# Substitutions in a minibinder against a Mut7-C RNAse domain protein

The target was a Mut7-C RNAse domain-containing protein from Desulfobacterales, possibly a single domain of it.

Target sequence: MQAPLSLLFAADSTLGKLVKYLRLAGFDTLLDARPPDAARLNMLAAPHRIILTRSVRVKKTIGDAQVIFIRANDPSDQMLQVFTELHLQFKDLHPLTRCALCNRLLTAVPKDKAQGRVPDYTWQQHCLFKECPECKRIYWQGTHAKRWMMRVREKISH

Starting binder, 67 residues: MEEKLEKLLEENNPFAIIAWMAEMNDGKLTKSQRKSMSKKMKKMGFSKKEREKILELLEKILKEENQ

In silico complex, binder last:
Amino acid sequence: MQAPLSLLFAADSTLGKLVKYLRLAGFDTLLDARPPDAARLNMLAAPHRIILTRSVRVKKTIGDAQVIFIRANDPSDQMLQVFTELHLQFKDLHPLTRCALCNRLLTAVPKDKAQGRVPDYTWQQHCLFKECPECKRIYWQGTHAKRWMMRVREKISH
Amino acid sequence: MEEKLEKLLEENNPFAIIAWMAEMNDGKLTKSQRKSMSKKMKKMGFSKKEREKILELLEKILKEENQ
Repeated sequence: MQAPLSLLFAADSTLGKLVKYLRLAGFDTLLDARPPDAARLNMLAAPHRIILTRSVRVKKTIGDAQVIFIRANDPSDQMLQVFTELHLQFKDLHPLTRCALCNRLLTAVPKDKAQGRVPDYTWQQHCLFKECPECKRIYWQGTHAKRWMMRVREKISH
Repeated sequence: MEEKLEKLLEENNPFAIIAWMAEMNDGKLTKSQRKSMSKKMKKMGFSKKEREKILELLEKILKEENQ
């Protein structure tokens, strides 16, 4: 099933770090940064967003059909729960598509125009840069998860 | 260990997701990430020594790639 970019999320303030990771993974994710409130979160999520919360009251008020209730404090465990419940896999990550802070789609930045806007080492080591059109934060290709998995496999096998 | 390792590294693999999250966090595994990865490997039948070896290799690789 090809569904990762069609999945939309809305989360309350109990999950701020998870929201940033979901955006980094390419998912459109809205955050209600105010104290948890079921009515506001439901309005933010309408009509098609999956609600993410750690609030028992929000879960009970909105109901289970639209809500993933997150129990863990650790963002890694939270991310794994979301992926498990939605049957998402590592291949469904689409890094370098959304701003972690603003949720805006990133736009390409030519390498020569990124010089001086990132540390020199970063500029020397990377070719692909993007920026948020709202906050202007620069992002670059950072994931090499397939590479490290192959390297772990090689070192264990030998 | 080799059969268990292949299953750990194959598709839909929580290990890869946590490693990616660590890469997004300056290439450093947090204490809680390390603990979470160890728990996942324990459920898959990895011994304590096996889990520590795999985690040490991952940390070394992430450090090298983040320099």

The site was mostly helical. Binder helix 2 lay across a hydrophobic surface that included target Y21, L24, M79, L80, F83 and F90. Helices 1 and 4 met the target helix carrying W148, M149 and V152, while helix 3 faced polar target residues D74, S76 and D77. All structures and binding outcomes here were computed, not measured.

## Variant 1: I17→V + M21→I

In helix 2, I17 touched target L80, F83 and F90, and M21 touched target Y21, P75, S76 and M79. After these substitutions, the binder showed a predicted loss in affinity relative to the start, which remained the running best.

The complex could not be modelled reliably. Shorter, β-branched side chains may have filled the site less well, but their effects were not separated.

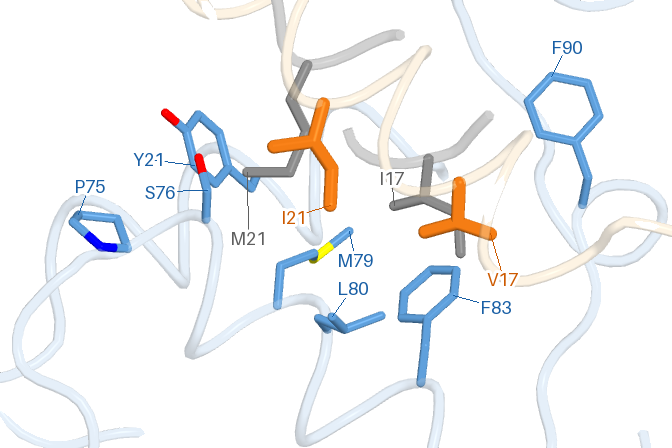
I17→V and M21→I, with old side chains gray, new ones orange, and target residues including Y21, M79, L80 and F83 blue. Here and below, any dashes link polar atoms that lie close in one sampled model; a bond that most other predictions lack is treated as absent in the text.

## Variant 2: S32→H + K53→Q

S32 in helix 3 hydrogen-bonded to target D74, and K53 in helix 4 rested against target I156. With both replaced, the binder was predicted to bind more tightly and became the running best.

H32 lay against target D74 and hydrogen-bonded to D77, which lost its bond to binder S36. Q53 only grazed target I156. Histidine plausibly suited the acidic patch by spanning both aspartates, although neither substitution was tested alone.

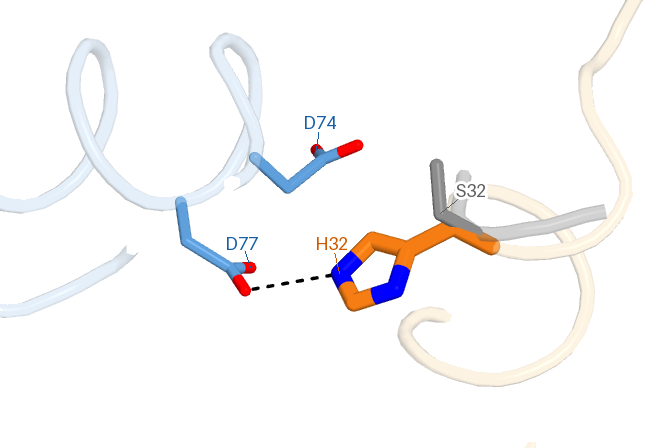
S32→H beside target D74 and D77.

## Variant 3: L9→F + N13→T + M24→H

L9 in helix 1 touched target W148, M149 and R153. In helix 2, N13 had no consistent partner and M24 brushed target Y21 and L24. The combination strengthened predicted binding and was carried forward.

F9 sat against target W148 and M149, and H24 against target L24. T13 met target Q89 and F90, hydrogen-bonding to the F90 backbone. Aromatic packing and the new bond may both have helped, but the credit could not be divided.

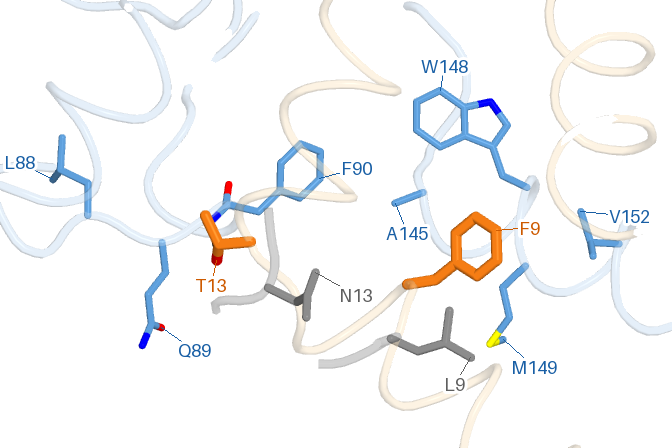
L9→F and N13→T with target residues including Q89, F90, W148 and M149.

## Variant 4: L5→F + F9→D

In helix 1, L5 contacted target V152 and R153, while F9 covered target W148 and M149. After both substitutions, computed affinity fell below that of the running best.

F5 contacted target I156 instead, and D9 scarcely reached target M149. Replacing a ring with a small charged group on a nonpolar surface was a likely cost, though F5 may have contributed.

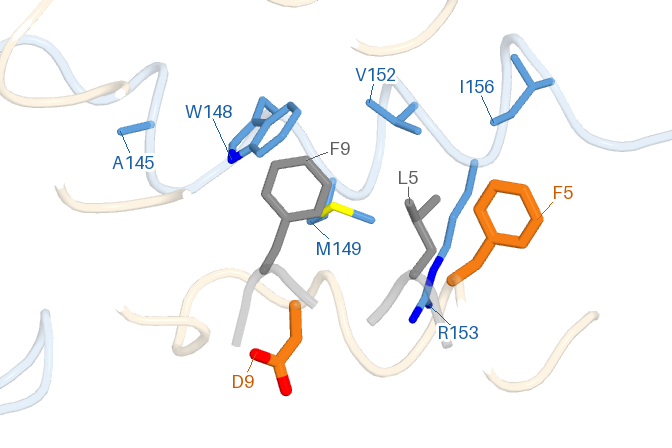
L5→F and F9→D near target W148, M149, V152, R153 and I156.

## Variant 5: A16→Q

A16 in helix 2 sat against target F90. Once glutamine took its place, the binder was expected to hold the target more tightly, and this became the running best.

Q16 kept the same partner. Elsewhere, binder F9 gained target V152, while binder I17 lost target F90 and L93. The helices may have settled differently, but the contacts did not clearly explain the gain.

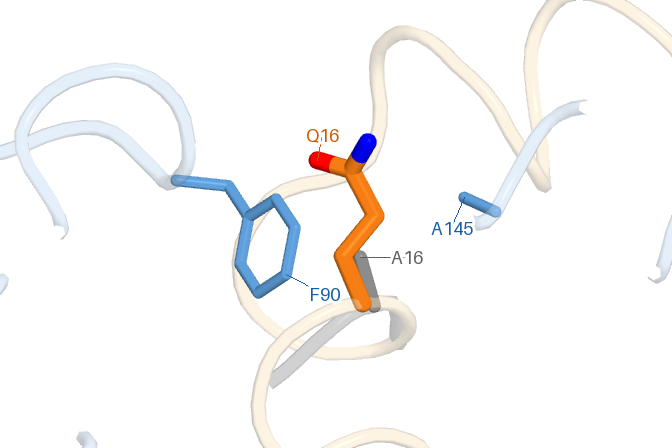
A16→Q with target F90 and A145.

## Variant 6: W20→F

W20 in helix 2 spanned target Y21, L24, A25, F90 and L93. Phenylalanine left predicted binding essentially unchanged, and W20 was retained.

F20 kept most of those partners, exchanging target Y21 for P95, although hydrogen bonds from binder T13 and E23 disappeared. A smaller aromatic ring apparently covered this hydrophobic patch adequately.

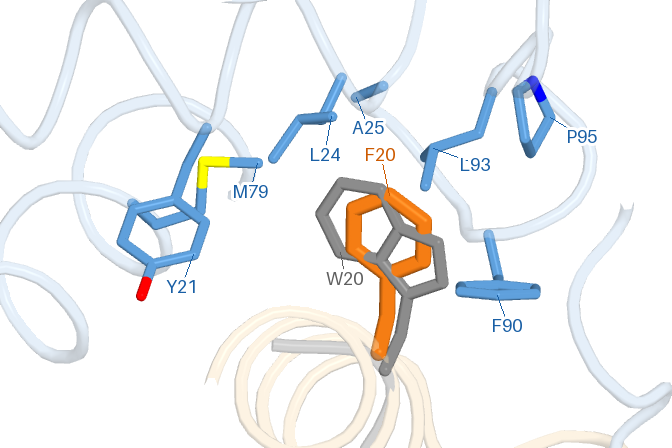
W20→F among target Y21, L24, A25, F90, L93 and P95.

## Variant 7: Q16→F

Q16 in helix 2 leaned on target F90. After Q16→F, the binder showed a large predicted loss in affinity relative to the running best.

F16 kept target F90 and added A145 and M149, while binder L5 shifted from target V152 and R153 to I156. The rigid ring may have crowded a space that accommodated alanine or flexible glutamine, disturbing helix 1. Extra contacts did not imply a better fit.

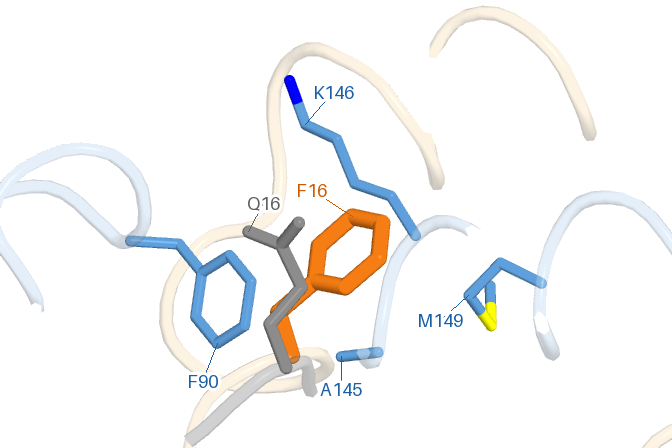
Q16→F with target F90, A145, K146 and M149.

## Variant 8: S36→K

S36 in helix 3 made only glancing contact with target L80. With lysine there, the binder was predicted to bind about as before, so serine stayed.

K36 formed a salt bridge with target D77 and lay along L80. The cost of desolvating and ordering a flexible lysine may have offset these interactions.

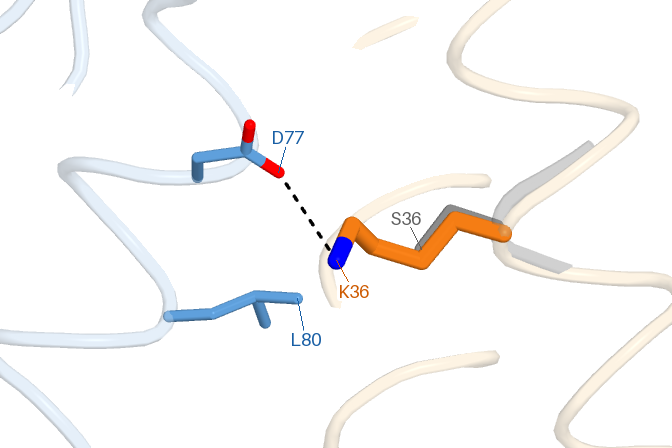
S36→K beside target D77 and L80.

## Variant 9: A19→S + W20→M

In helix 2, A19 touched target W148, and W20 covered target Y21, L24, A25, F90 and L93. The pair weakened modelled binding and was dropped.

S19 still met target W148, but M20 retained only target F90. A flexible chain probably could not replace a broad ring, although a penalty from the polar serine could not be excluded.

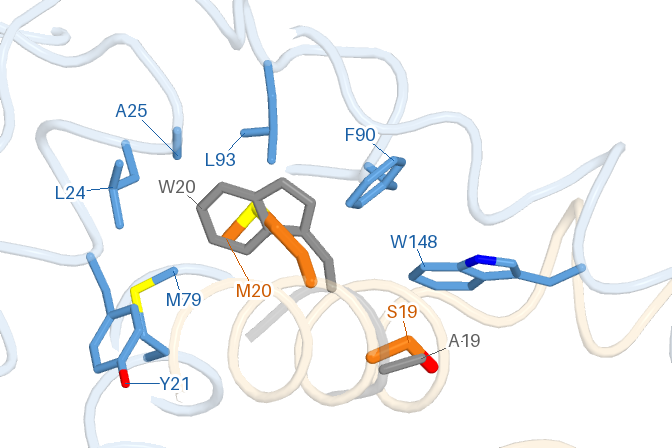
A19→S and W20→M with target residues including L24, F90, L93 and W148.

## Variant 10: I18→W + M21→V

Also in helix 2, I18 touched target L80, and M21 reached target Y21, P75, S76 and M79. Once both were replaced, the binder was predicted to bind far more loosely than the running best.

W18 contacted target S76 and L80 and hydrogen-bonded to D77. V21 lost target P75, and binder T13 lost its bond to the target backbone. Excess bulk at 18, insufficient reach at 21, or both may have been responsible.

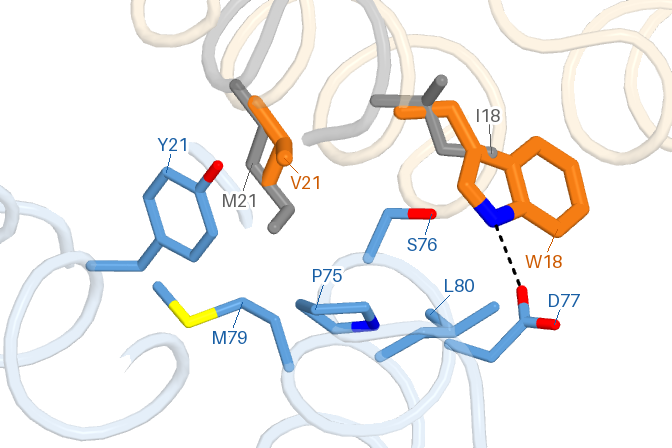
I18→W and M21→V near target Y21, P75, S76, D77, M79 and L80.

## Variant 11: L57→D + L58→A

In helix 4, L57 lay against target V152, K155 and I156, and L58 against target W148. After these substitutions, predicted affinity was lower than for the running best.

D57 formed a salt bridge with target K155 and touched R151, but left V152 and I156. A58 still met target W148. The charge pair apparently did not compensate for removing the leucines' hydrophobic bulk.

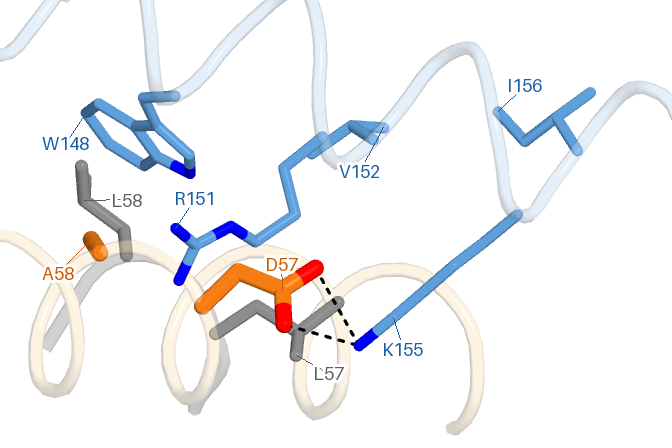
L57→D and L58→A with target W148, R151, V152, K155 and I156.

## Variant 12: F9→Y

F9 in helix 1 nestled against target W148, M149 and V152. Tyrosine weakened predicted binding, so phenylalanine stayed.

Y9 kept target W148 and M149 but traded V152 for A145, while binder A19 and E23 lost target W148. The added hydroxyl probably fitted this nonpolar setting poorly and shifted the ring.

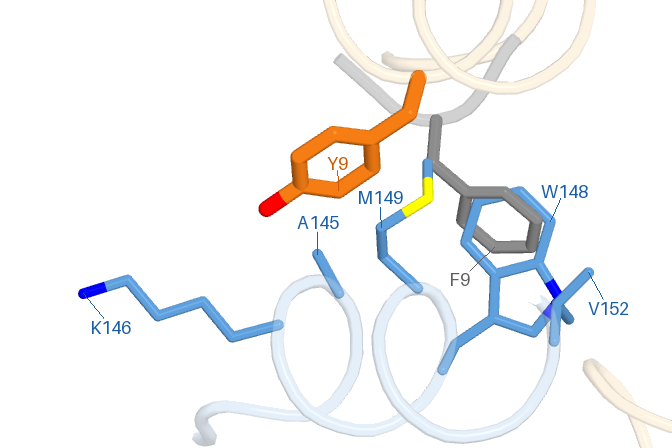
F9→Y near target A145, W148, M149 and V152.

## Variant 13: L5→K + M21→R + Q53→N

L5 in helix 1 touched target V152 and R153, M21 in helix 2 met target Y21, P75, S76 and M79, and Q53 in helix 4 skimmed target I156. With all three replaced, the binder was expected to bind much more loosely than the running best.

No dependable binding arrangement emerged. Placing charges at hydrophobic positions 5 and 21 was a plausible cause, but no substitution was isolated.

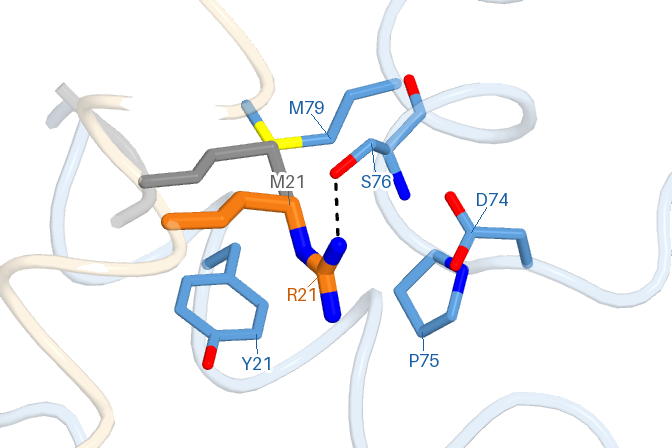
M21→R with target Y21, D74, P75, S76 and M79.

## Variant 14: Q53→M

Q53 in helix 4 had only marginal contact with target I156. After Q53→M, predicted affinity was roughly at parity with the running best, and glutamine was kept.

M53 settled against target I156, but this contact was perhaps too peripheral to matter.

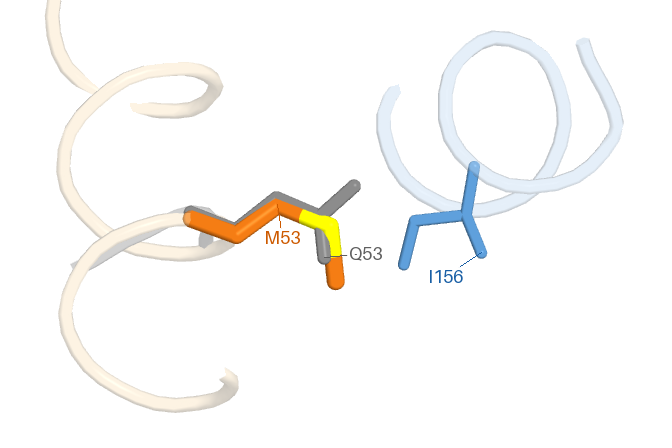
Q53→M beside target I156.

## Variant 15: E23→S

E23 in helix 2 touched target G142, T143 and W148, hydrogen-bonding to the backbone and side chain of T143. Serine left computed binding about the same and was not adopted.

S23 retained only target W148. The glutamate's hydrogen bonds may have offered little advantage over bonds to water.

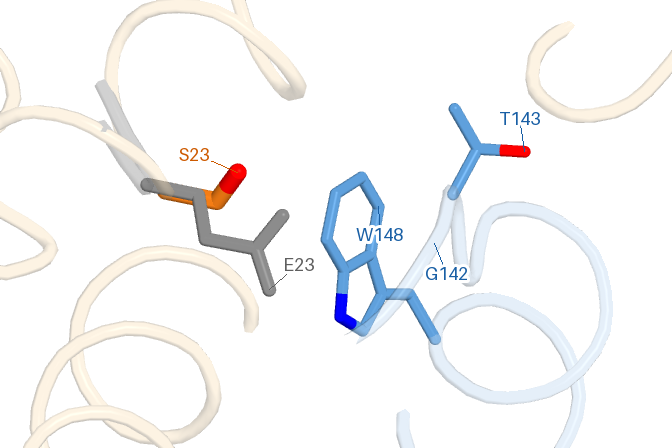
E23→S with target G142, T143 and W148.

## Variant 16: E10→Y + W20→R

E10 in helix 1 lightly brushed target K146 and M149, while W20 in helix 2 lay across target Y21, L24, A25, F90 and L93. After both substitutions, predicted affinity fell far below that of the running best.

The binder could not be placed with confidence. Burying arginine's charge in the hydrophobic patch was the likelier problem, though Y10 was not tested separately.

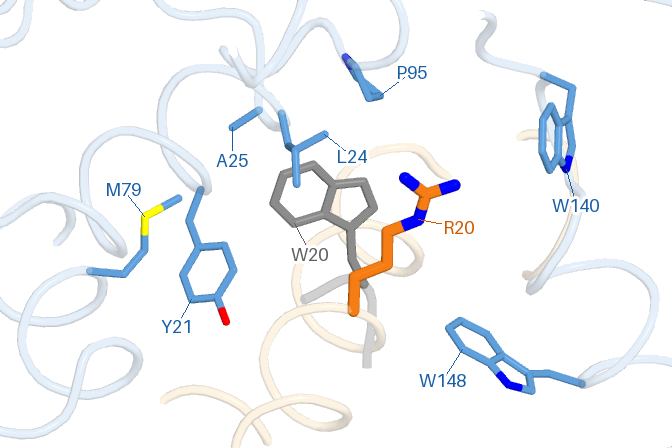
W20→R with target residues including Y21, L24, A25 and M79.

## The resulting binder

Variant 5 was best overall, carrying L9→F + N13→T + A16→Q + M24→H + S32→H + K53→Q. Its interface was modelled confidently, and its predicted binding was far better than the start's.

Final sequence: MEEKLEKLFEENTPFQIIAWMAEHNDGKLTKHQRKSMSKKMKKMGFSKKEREQILELLEKILKEENQ

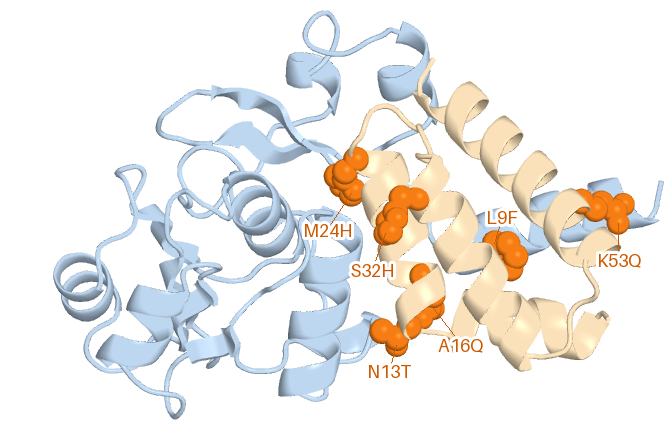
The whole final complex, with the target pale blue, the binder pale orange and side chains differing from the start as orange spheres.

## What this target wants from a binder

The predictions favored a hydrophobic core on binder helix 2, with tryptophan or phenylalanine at 20 against target L24, F90 and L93. They also favored keeping binder I17, I18 and M21 against target P75 through F83, although these were only changed in combinations. Along target W148 to I156, they preferred phenylalanine at binder position 9, even over tyrosine, and supported retaining leucines at 5, 57 and 58.

Around that core, they favored polar binder residues: glutamine at 16 and, on evidence from combined substitutions, threonine at 13 by the target F90 backbone and histidine at 32 by target D74 and D77. Single substitutions at binder positions 23, 36 and 53 made little predicted difference. The predictions argued against charges at hydrophobic positions, shortened core side chains, and a bulky ring at 16 or possibly 18.